# Maturing a Nanobody Against a TfoX N-Terminal Domain Protein

The target was a TfoX N-terminal domain-containing protein from Actinomycetes. The binder was a nanobody, a single antibody domain that reaches its target mainly through three variable loops. The structures described here were computed, and so was every verdict on whether a change raised, lowered or preserved binding; nothing was measured.

Each trial altered one or two binder residues in the current lead, the best design so far. A change was kept only if it was predicted to improve on that lead. Each trial names its changes first, leaving room for a guess. Residues are numbered sequentially along each chain, not by an antibody scheme.

Target sequence: MAYDEQLAARVRELVPPGTAETRMFGGLAFMVNTHMALSLSGDGLLVRVDDPEAAAARGAEEMRMGERVMTGFMRVPAAALATDDALAGWVGPAVAEAQATPPKVRKTPKTPRRPKGSDKNG

Starting design: QVQLQESGGGLVQAGGSLRLSCKASGITVRSYNMTWYRQAPGKERELVALIYSRGITFTVDSVKGRFTISRDNVQNTVYLEMNNLKPEDTAVYYCNAGLSSENVEYWGQGTQVTVSS

Computed backbone of the complex, before any changes:
């Protein structure tokens, strides 16, 4: 089971620097703020959405895991990702939604995380 | 050396407007994905708006229709036009320049925006 390496490269140009990549479900997941923002799914994407009905109106499809619908995610077929503009239109909102979701914590955090890069800017 | 310098923050009454600027040196803003983030006291930093190197823009739903990101490639500056400001927009606003394929990221120092009732 492989994911589309060219699509992965295109997505990498659009996600924030330092976005973690994780092999999941036979594909490649992009993790933002400890949450999956999107993953490569066949020749398309599985994207985090806030409003499934709005996403469906834009051409996204229900994603099922066996008999159940996968909550919070929609599948975007390859045909809808042909241009960089179209791809950006799906990646940007997915990243923002993952960032808006409270991060997973193992225990009560002892210190807030500092933004990447602010330490280097002095 | 790369620097991102935010300006234009301040105190404004609800319903008012501000324009934030992020002037870059050491990089060309056109070549980067440029993002405005904000962080309110006690909250996690959140993405507000971004402009991809190719010019496509995205603005989060909570500020859509009120905030507009743009850039001036001649002045090497990215802007955030903020209209119809609300108290919940109160935060430190940060400029970010990112080039994910090179794992390169730069942050500004931030500018305070305070919206009074």
């Amino acid at each position: 089971m492989a994911y589309d390496e060219q699509l992965a490269a295109r997505v990498r140009e659009l996600v924030p620097p330092g976005t973690a990549e994780t092999r999941m479900f036979g594909g490649l997941a992009f993790m933002v703020n400890t949450h999956m923002a999107l993953s490569l799914s066949g020749d398309g994407l599985l994207v985090r959405v806030d409003d499934p009905e709005a996403a469906a109106a834009r051409g996204a499809e229900e994603m099922r895991m066996g008999e159940r619908v996968m909550t919070g995610f929609m599948r975007v077929p390859a045909a809808a990702l042909a241009t960089d503009d179209a791809l950006a239109g799906w990646v940007g909102p997915a990243v923002a939604e993952a960032q808006a979701t409270p991060p997973k914590v193992r225990k009560t955090p002892k210190t807030p995380r500092r933004p990447k890069g602010s330490d280097k800017n002095g | 050396q790369v620097q991102l310098q935010e300006s234009g923050g301040g105190l404004v009454q609800a319903g008012g407007s501000l324009r934030l600027s992020c002037k870059a040196s050491g990089i060309t803003v056109r070549s980067y994905n440029m993002t405005w983030y904000r962080q309110a006291p006690g909250k996690e930093r959140e993405l507000v708006a971004l402009i991809y190197s190719r010019g496509i823009t995205f603005t989060v739903d909570s500020v859509k229709g009120r905030f507009t990101i743009s850039r001036d490639n001649v002045q090497n500056t990215v802007y955030l036009e903020m209209n119809n400001l609300k108290p919940e927009d109160t935060a430190v606003y940060y400029c970010n320049a990112g080039l994910s394929s090179e794992n390169v990221e730069y942050w500004g120092q931030g500018t305070q925006v305070t919206v009074s009732s």

The starting nanobody sat against two helical stretches of the target and the loop after the first. In its first variable loop, the side chain of N33 hydrogen-bonded to the backbone of the target's E13. In the second, Y52 packed on L14 and A88, R54 formed a salt bridge with D84, I56 lay against D85, and F58 packed on G92, P93 and A96. In the third, S100, S101 and N103 made hydrogen bonds around E13 to G18, while E105 rested on P17. One uneasy spot lay in the framework, where the binder's D61 sat close to the target's D50, both negatively charged.

## 1. G to W at position 98, S to Y at position 100

Both positions lie in the third loop. G98 only grazed the target's P17, while the side chain of S100 hydrogen-bonded to the backbone of V15 and P16.

In terms of binding, the pair was predicted to be a large improvement over the current lead, and both changes were carried forward. W98 now packed on L14, V15, P16 and P17. Y100 packed on R12, V15, P16 and T19, with hydrogen bonds to the backbone of T19 and to E21. The binder also shifted, and N103 lost its bond to G18. Two large aromatic side chains probably covered more of this mostly nonpolar stretch, though the trial cannot divide the credit between them.

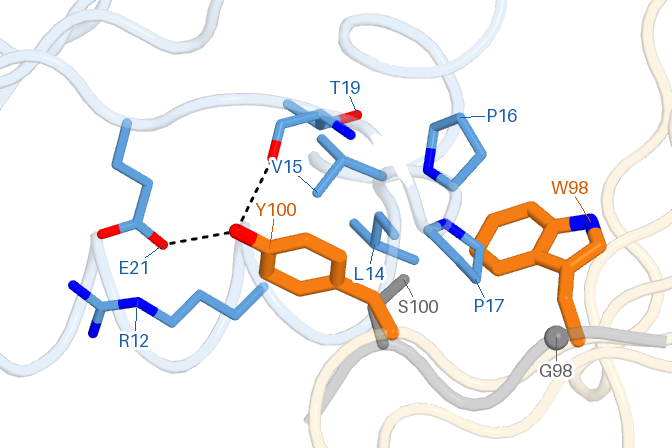
Close-up of G to W at position 98 and S to Y at position 100, with the old side chains in gray, the new ones in orange and target residues including L14, V15, P16, P17 and E21 in blue. Only one of the repeated predictions is pictured each time, with dashes for its possible hydrogen bonds; some don't hold up in repeat predictions, and the text doesn't count them.

## 2. S to V at position 101

In the shifted pose, S101 made only marginal contact with the target's R12 and E13.

The variant was judged probably a much better binder than the current lead, so V101 was kept. Valine packed on R12. A likely reason is that its larger, nonpolar side chain filled space that serine had left open.

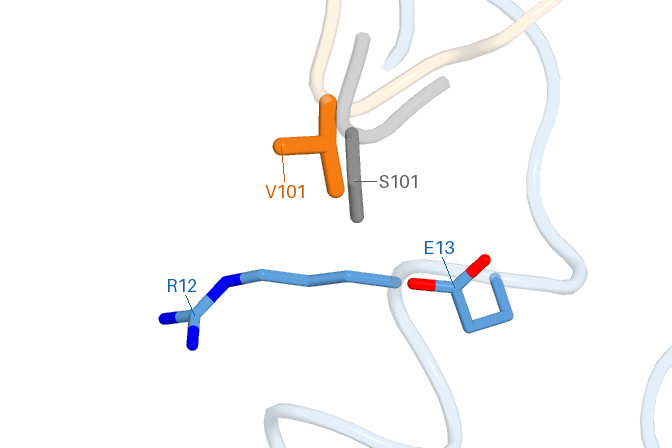
Close-up of S to V at position 101, with the target's R12 and E13.

## 3. W to I at position 98

W98 was packed along L14, V15, P16 and P17 of the target. Isoleucine is also hydrophobic, but smaller and not aromatic.

For this variant, the predicted affinity showed a large loss, and W98 stayed. The model could no longer place the binder reliably, so there are no new contacts to read. Isoleucine was perhaps too small to cover the same stretch.

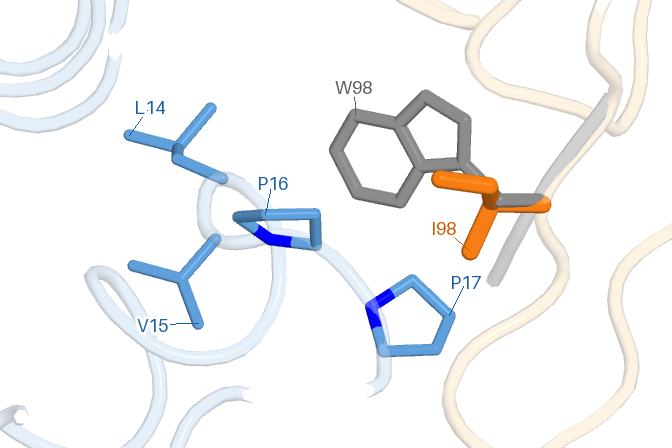
Close-up of W to I at position 98, with the variant laid onto the earlier design's pose near the target's L14, V15, P16 and P17.

## 4. F to I at position 58, E to T at position 105

F58, from the second loop, packed on the target's G92, P93 and A96. E105, in the third, was just within reach of P17.

Bearing both substitutions, the binder was predicted to bind with about the same strength, so neither was adopted. I58 kept its packing on G92 and P93 but not on A96, T105 touched P17 as lightly as before, and the framework residue L47 gained packing on Q99. Isoleucine is still hydrophobic, which may be enough at position 58.

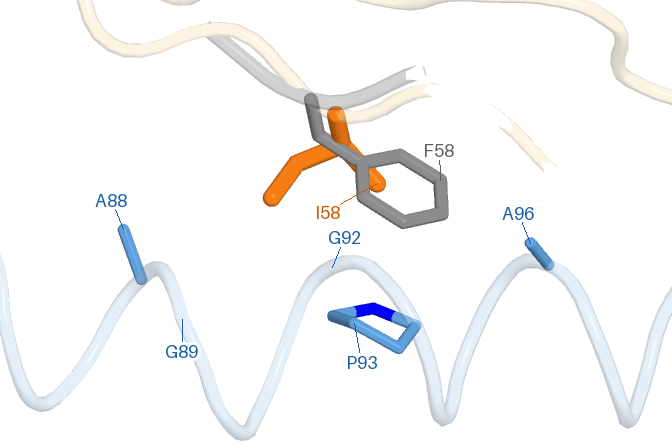
Close-up of F to I at position 58, with the target's A88, G89, G92, P93 and A96.

## 5. F to Y at position 58, L to Y at position 99

F58 was again the residue packed on G92, P93 and A96. L99, in the third loop, hardly met the target, coming near only P17.

In terms of binding, this pair was predicted to be a step backward from the current lead, and it was dropped. Y58 still packed on P93 and A96, and Y99 packed on E13 and hydrogen-bonded to it, but the whole pose moved. The contacts do not explain the loss, and the two changes were never tested apart.

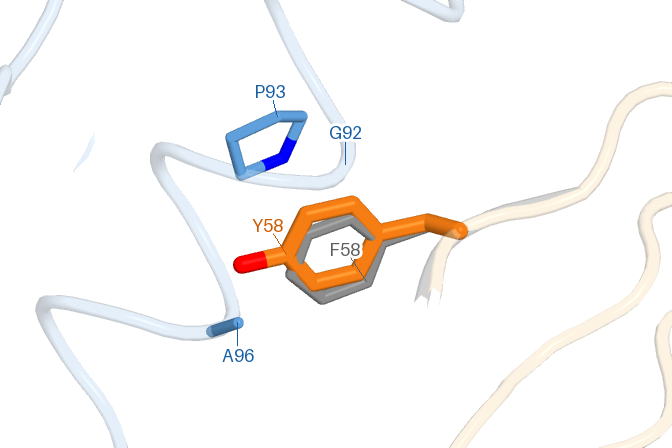
Close-up of F to Y at position 58, with the old binder laid onto the new pose near the target's G92, P93 and A96.

## 6. Y to M at position 100, V to Y at position 104

Y100 packed on R12, V15, P16 and T19 and hydrogen-bonded to E21 and the backbone of T19. V104, also in the third loop, lay at the margin near P17.

The double variant was judged probably a much worse binder, and the current lead stood. No dependable placement emerged. Methionine lacks tyrosine's hydroxyl and aromatic ring, which may have mattered, but V to Y at position 104 could have contributed too.

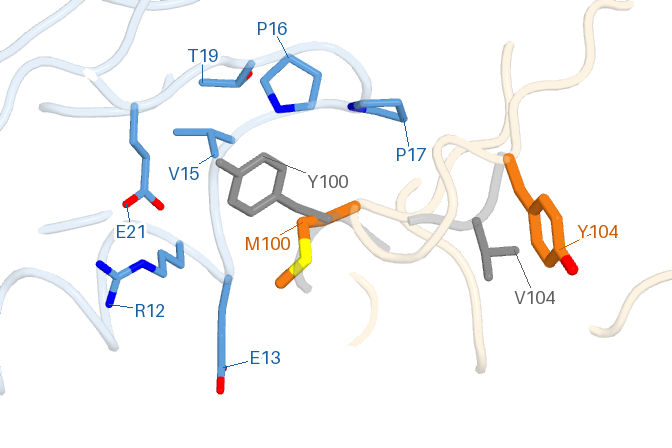
Close-up of Y to M at position 100 and V to Y at position 104, with target residues including R12, V15, P16, T19 and E21.

## 7. Y to R at position 52

Y52, in the second loop, packed on the target's L14 and A88, and its side chain hydrogen-bonded to the backbone of L14. Arginine is long and positively charged.

The predicted affinity showed a large loss, and Y52 was retained. The model found no trustworthy position for the variant. Losing the aromatic ring that rested on L14 and A88 is a plausible cause.

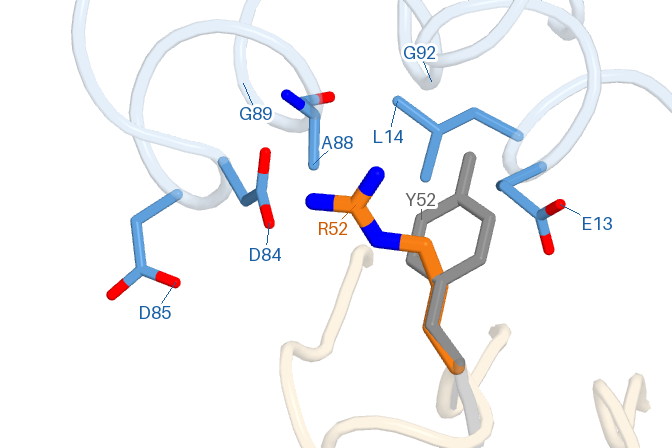
Close-up of Y to R at position 52, with the variant laid onto the earlier design's pose near target residues including L14, D84, D85 and A88.

## 8. E to I at position 105

E105 still had only a slight contact with P17, a nonpolar residue that might seem to invite a hydrophobic partner.

Bearing this substitution, the binder was predicted to bind the target far less strongly, and E105 stayed. I105 did pack on P17, but the pose shifted and Y100 lost its packing on P16 and T19 along with its hydrogen bond to the T19 backbone. The new contact probably did not make up for those losses.

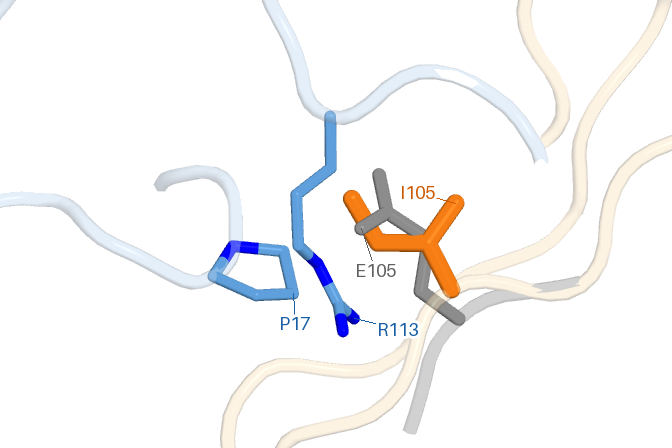
Close-up of E to I at position 105, with the old binder laid onto the new pose near the target's P17 and R113.

## 9. I to H at position 56

I56, in the second loop, packed on the target's D85 and A88. Histidine is polar and can carry a positive charge.

In terms of binding, this change was predicted to be an improvement over the current lead, and H56 was carried forward. It hydrogen-bonded to D85 and packed on D85, A88 and G89. A polar side chain probably suits acidic D85 better than a purely hydrophobic one.

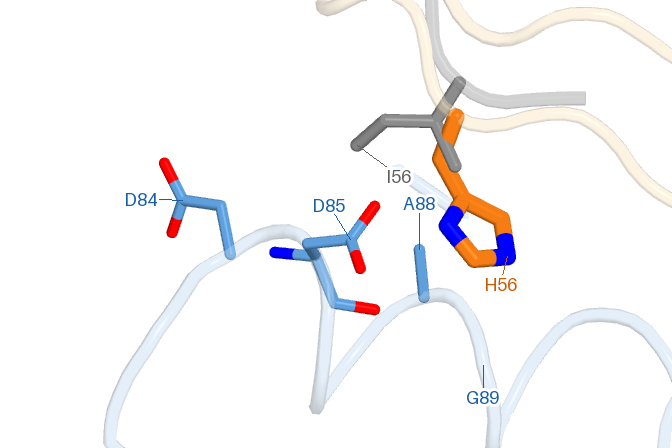
Close-up of I to H at position 56, with the target's D84, D85, A88 and G89.

## 10. N to I at position 33

N33 was the first loop's main contact, its side chain hydrogen-bonding to the backbone of the target's E13.

The variant was judged probably a much worse binder, so N33 remained. The model gave no convincing pose. Isoleucine's side chain cannot form hydrogen bonds, so losing that link is the likeliest explanation.

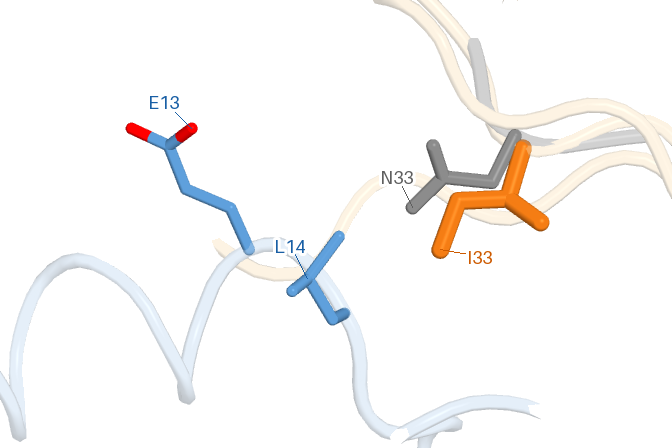
Close-up of N to I at position 33, with the variant laid onto the earlier design's pose near the target's E13 and L14.

## 11. N to E at position 103

N103, in the third loop, packed on the target's K116. Glutamate would bring a negative charge toward that positive lysine.

The predicted affinity came out at parity, so the change was not adopted. E103 had only a faint contact with K116, and no salt bridge appeared. The packing lost here probably contributed little.

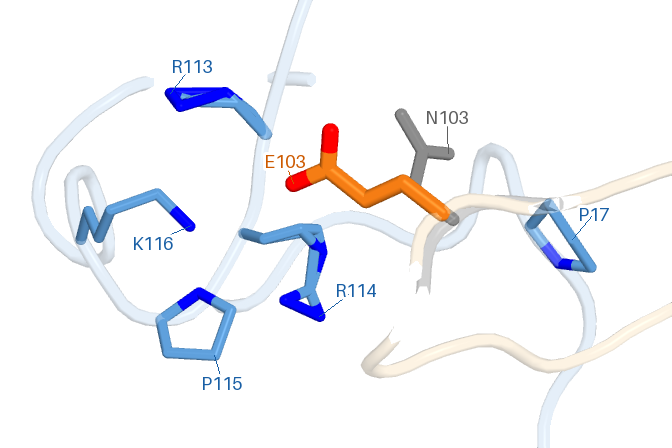
Close-up of N to E at position 103, with target residues including R113, R114 and K116.

## 12. Y to R at position 100, V to I at position 101

Y100 still held its packing on R12, V15, P16 and T19 and its hydrogen bonds to E21 and the T19 backbone. V101 packed on R12.

Bearing both substitutions, the binder was predicted to bind less strongly, and the current lead was unchanged. R100 formed a salt bridge with E21 and kept the bond to T19, but it also sat near the like-charged R12. I101 packed on E13 instead of R12, and the pose shifted. Repulsion between R100 and R12 may have outweighed the new salt bridge.

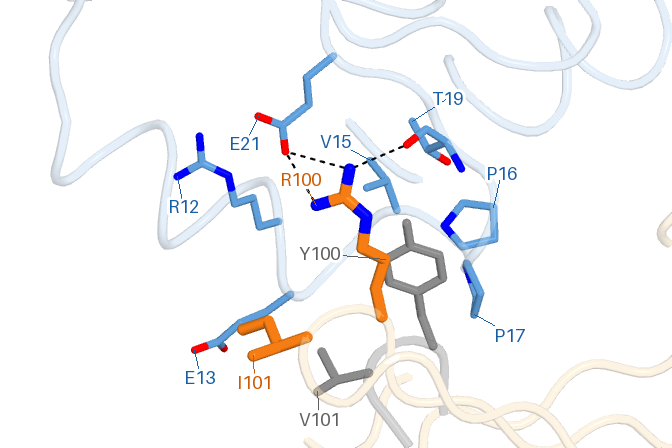
Close-up of Y to R at position 100 and V to I at position 101, with target residues including R12, E13, V15, T19 and E21.

## 13. W to Y at position 98

W98 still packed on L14, V15, P16 and P17. Tyrosine keeps an aromatic ring but is smaller than tryptophan.

In terms of binding, this change was predicted to be a large step backward, and W98 stayed. Once more, the binder could not be placed with confidence. Isoleucine had failed here too, so size, rather than aromaticity alone, seems to matter.

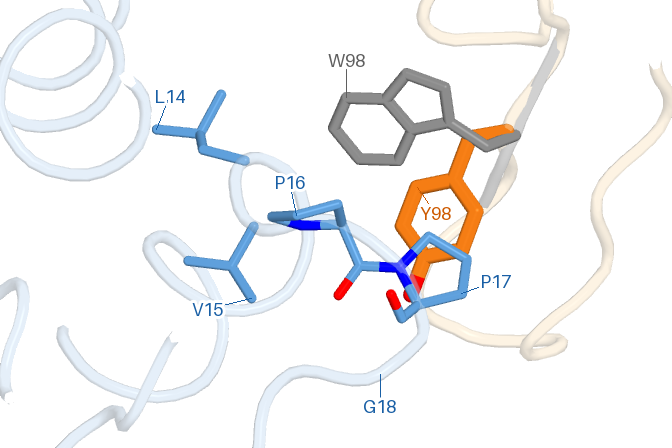
Close-up of W to Y at position 98, with the variant laid onto the earlier design's pose near the target's L14, V15, P16, P17 and G18.

## 14. F to I at position 58

This change, seen earlier alongside another, was now made alone. In the current lead, F58 packed on P93 and A96.

It was judged probably a neutral change and was not adopted. I58 packed on G92 and P93 while the pose shifted. Either hydrophobic side chain appears to serve at this position.

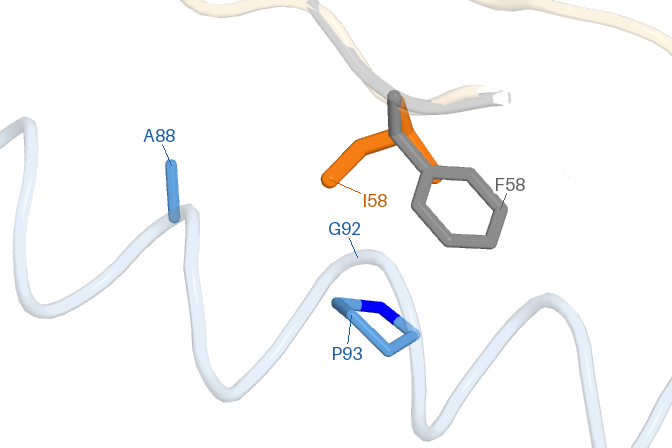
Close-up of F to I at position 58, with the old binder laid onto the new pose near the target's A88, G92 and P93.

## 15. V to I at position 101

V101 packed on R12. Isoleucine is slightly larger and equally nonpolar.

The predicted affinity was again at parity, and valine stayed. I101 packed on R12 just as valine had, so the extra bulk probably added little. This also makes Y to R at position 100 the likelier source of the loss when those two changes were paired.

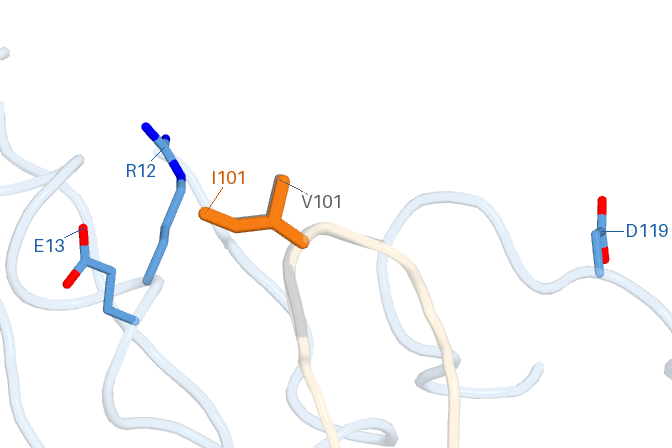
Close-up of V to I at position 101, with the target's R12, E13 and D119.

## 16. Y to G at position 52, E to D at position 105

Y52 packed on L14, A88 and G92 and hydrogen-bonded to the backbone of L14. E105 remained in slight contact with P17.

Bearing both substitutions, the binder was predicted to bind far less strongly, and neither was kept. No reliable pose was found. Glycine has no side chain to replace the tyrosine ring, a likely cause given that arginine alone also failed at position 52. The part played by E to D at position 105 remains unknown.

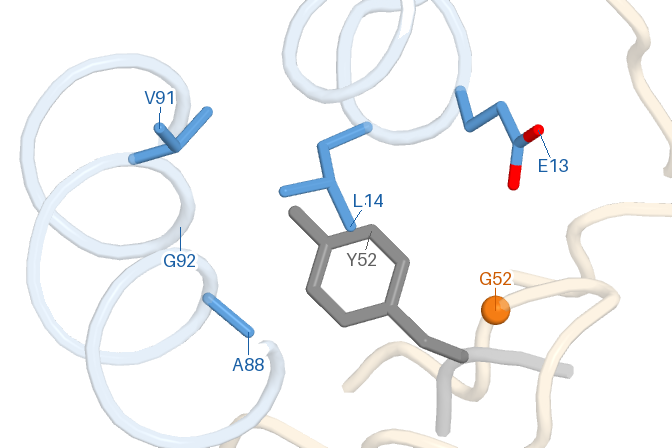
Close-up of Y to G at position 52, with the target's E13, L14, A88, V91 and G92.

## The design that remained

The best design overall was the lead from trial 9, carrying W98, Y100, V101 and H56. It was predicted to bind far more strongly than the starting nanobody, with a confidently modelled interface.

Final design: QVQLQESGGGLVQAGGSLRLSCKASGITVRSYNMTWYRQAPGKERELVALIYSRGHTFTVDSVKGRFTISRDNVQNTVYLEMNNLKPEDTAVYYCNAWLYVENVEYWGQGTQVTVSS

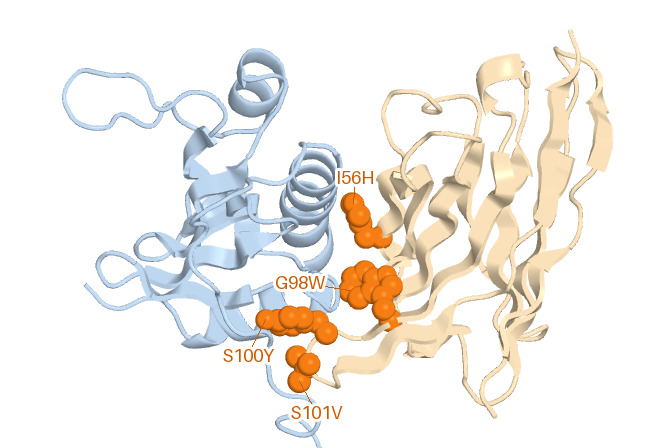
The whole final complex, with the target in pale blue, the binder in pale orange and the side chains that differ from the start as orange spheres.

## What this target wants from a binder

The predictions favor a large aromatic anchor on the nonpolar stretch from L14 to P17. Tryptophan at position 98 filled that role, and both smaller replacements were predicted to be far worse. Tyrosine at position 52 also looks essential: arginine alone failed, as did glycine in a pair.

Position 100 favors tyrosine, which combines packing with hydrogen bonds to T19 and E21. Methionine and arginine both came out worse there, though each was tested with a second change. Close by, position 101 wants a modest nonpolar side chain against R12, and valine and isoleucine served equally well.

Polar partners matter at two places. N33 should keep a side chain able to hydrogen-bond to the E13 backbone, and histidine at position 56 suits acidic D85. R54, which bridges to D84 and E13 in the final model, fits the same acidic surroundings but was never varied.

Some positions are more forgiving. Phenylalanine and isoleucine were interchangeable at position 58, while tyrosine there remains in doubt because it was tested only beside another change. Position 103 accepted asparagine or glutamate.

The predictions advise against shrinking W98, removing the ring at position 52, or placing a positive charge near R12. They also caution against isoleucine at position 105, where reaching for P17 came with the loss of better contacts elsewhere. The closeness of D61 to D50 was never tested, so whether relieving it would help remains open.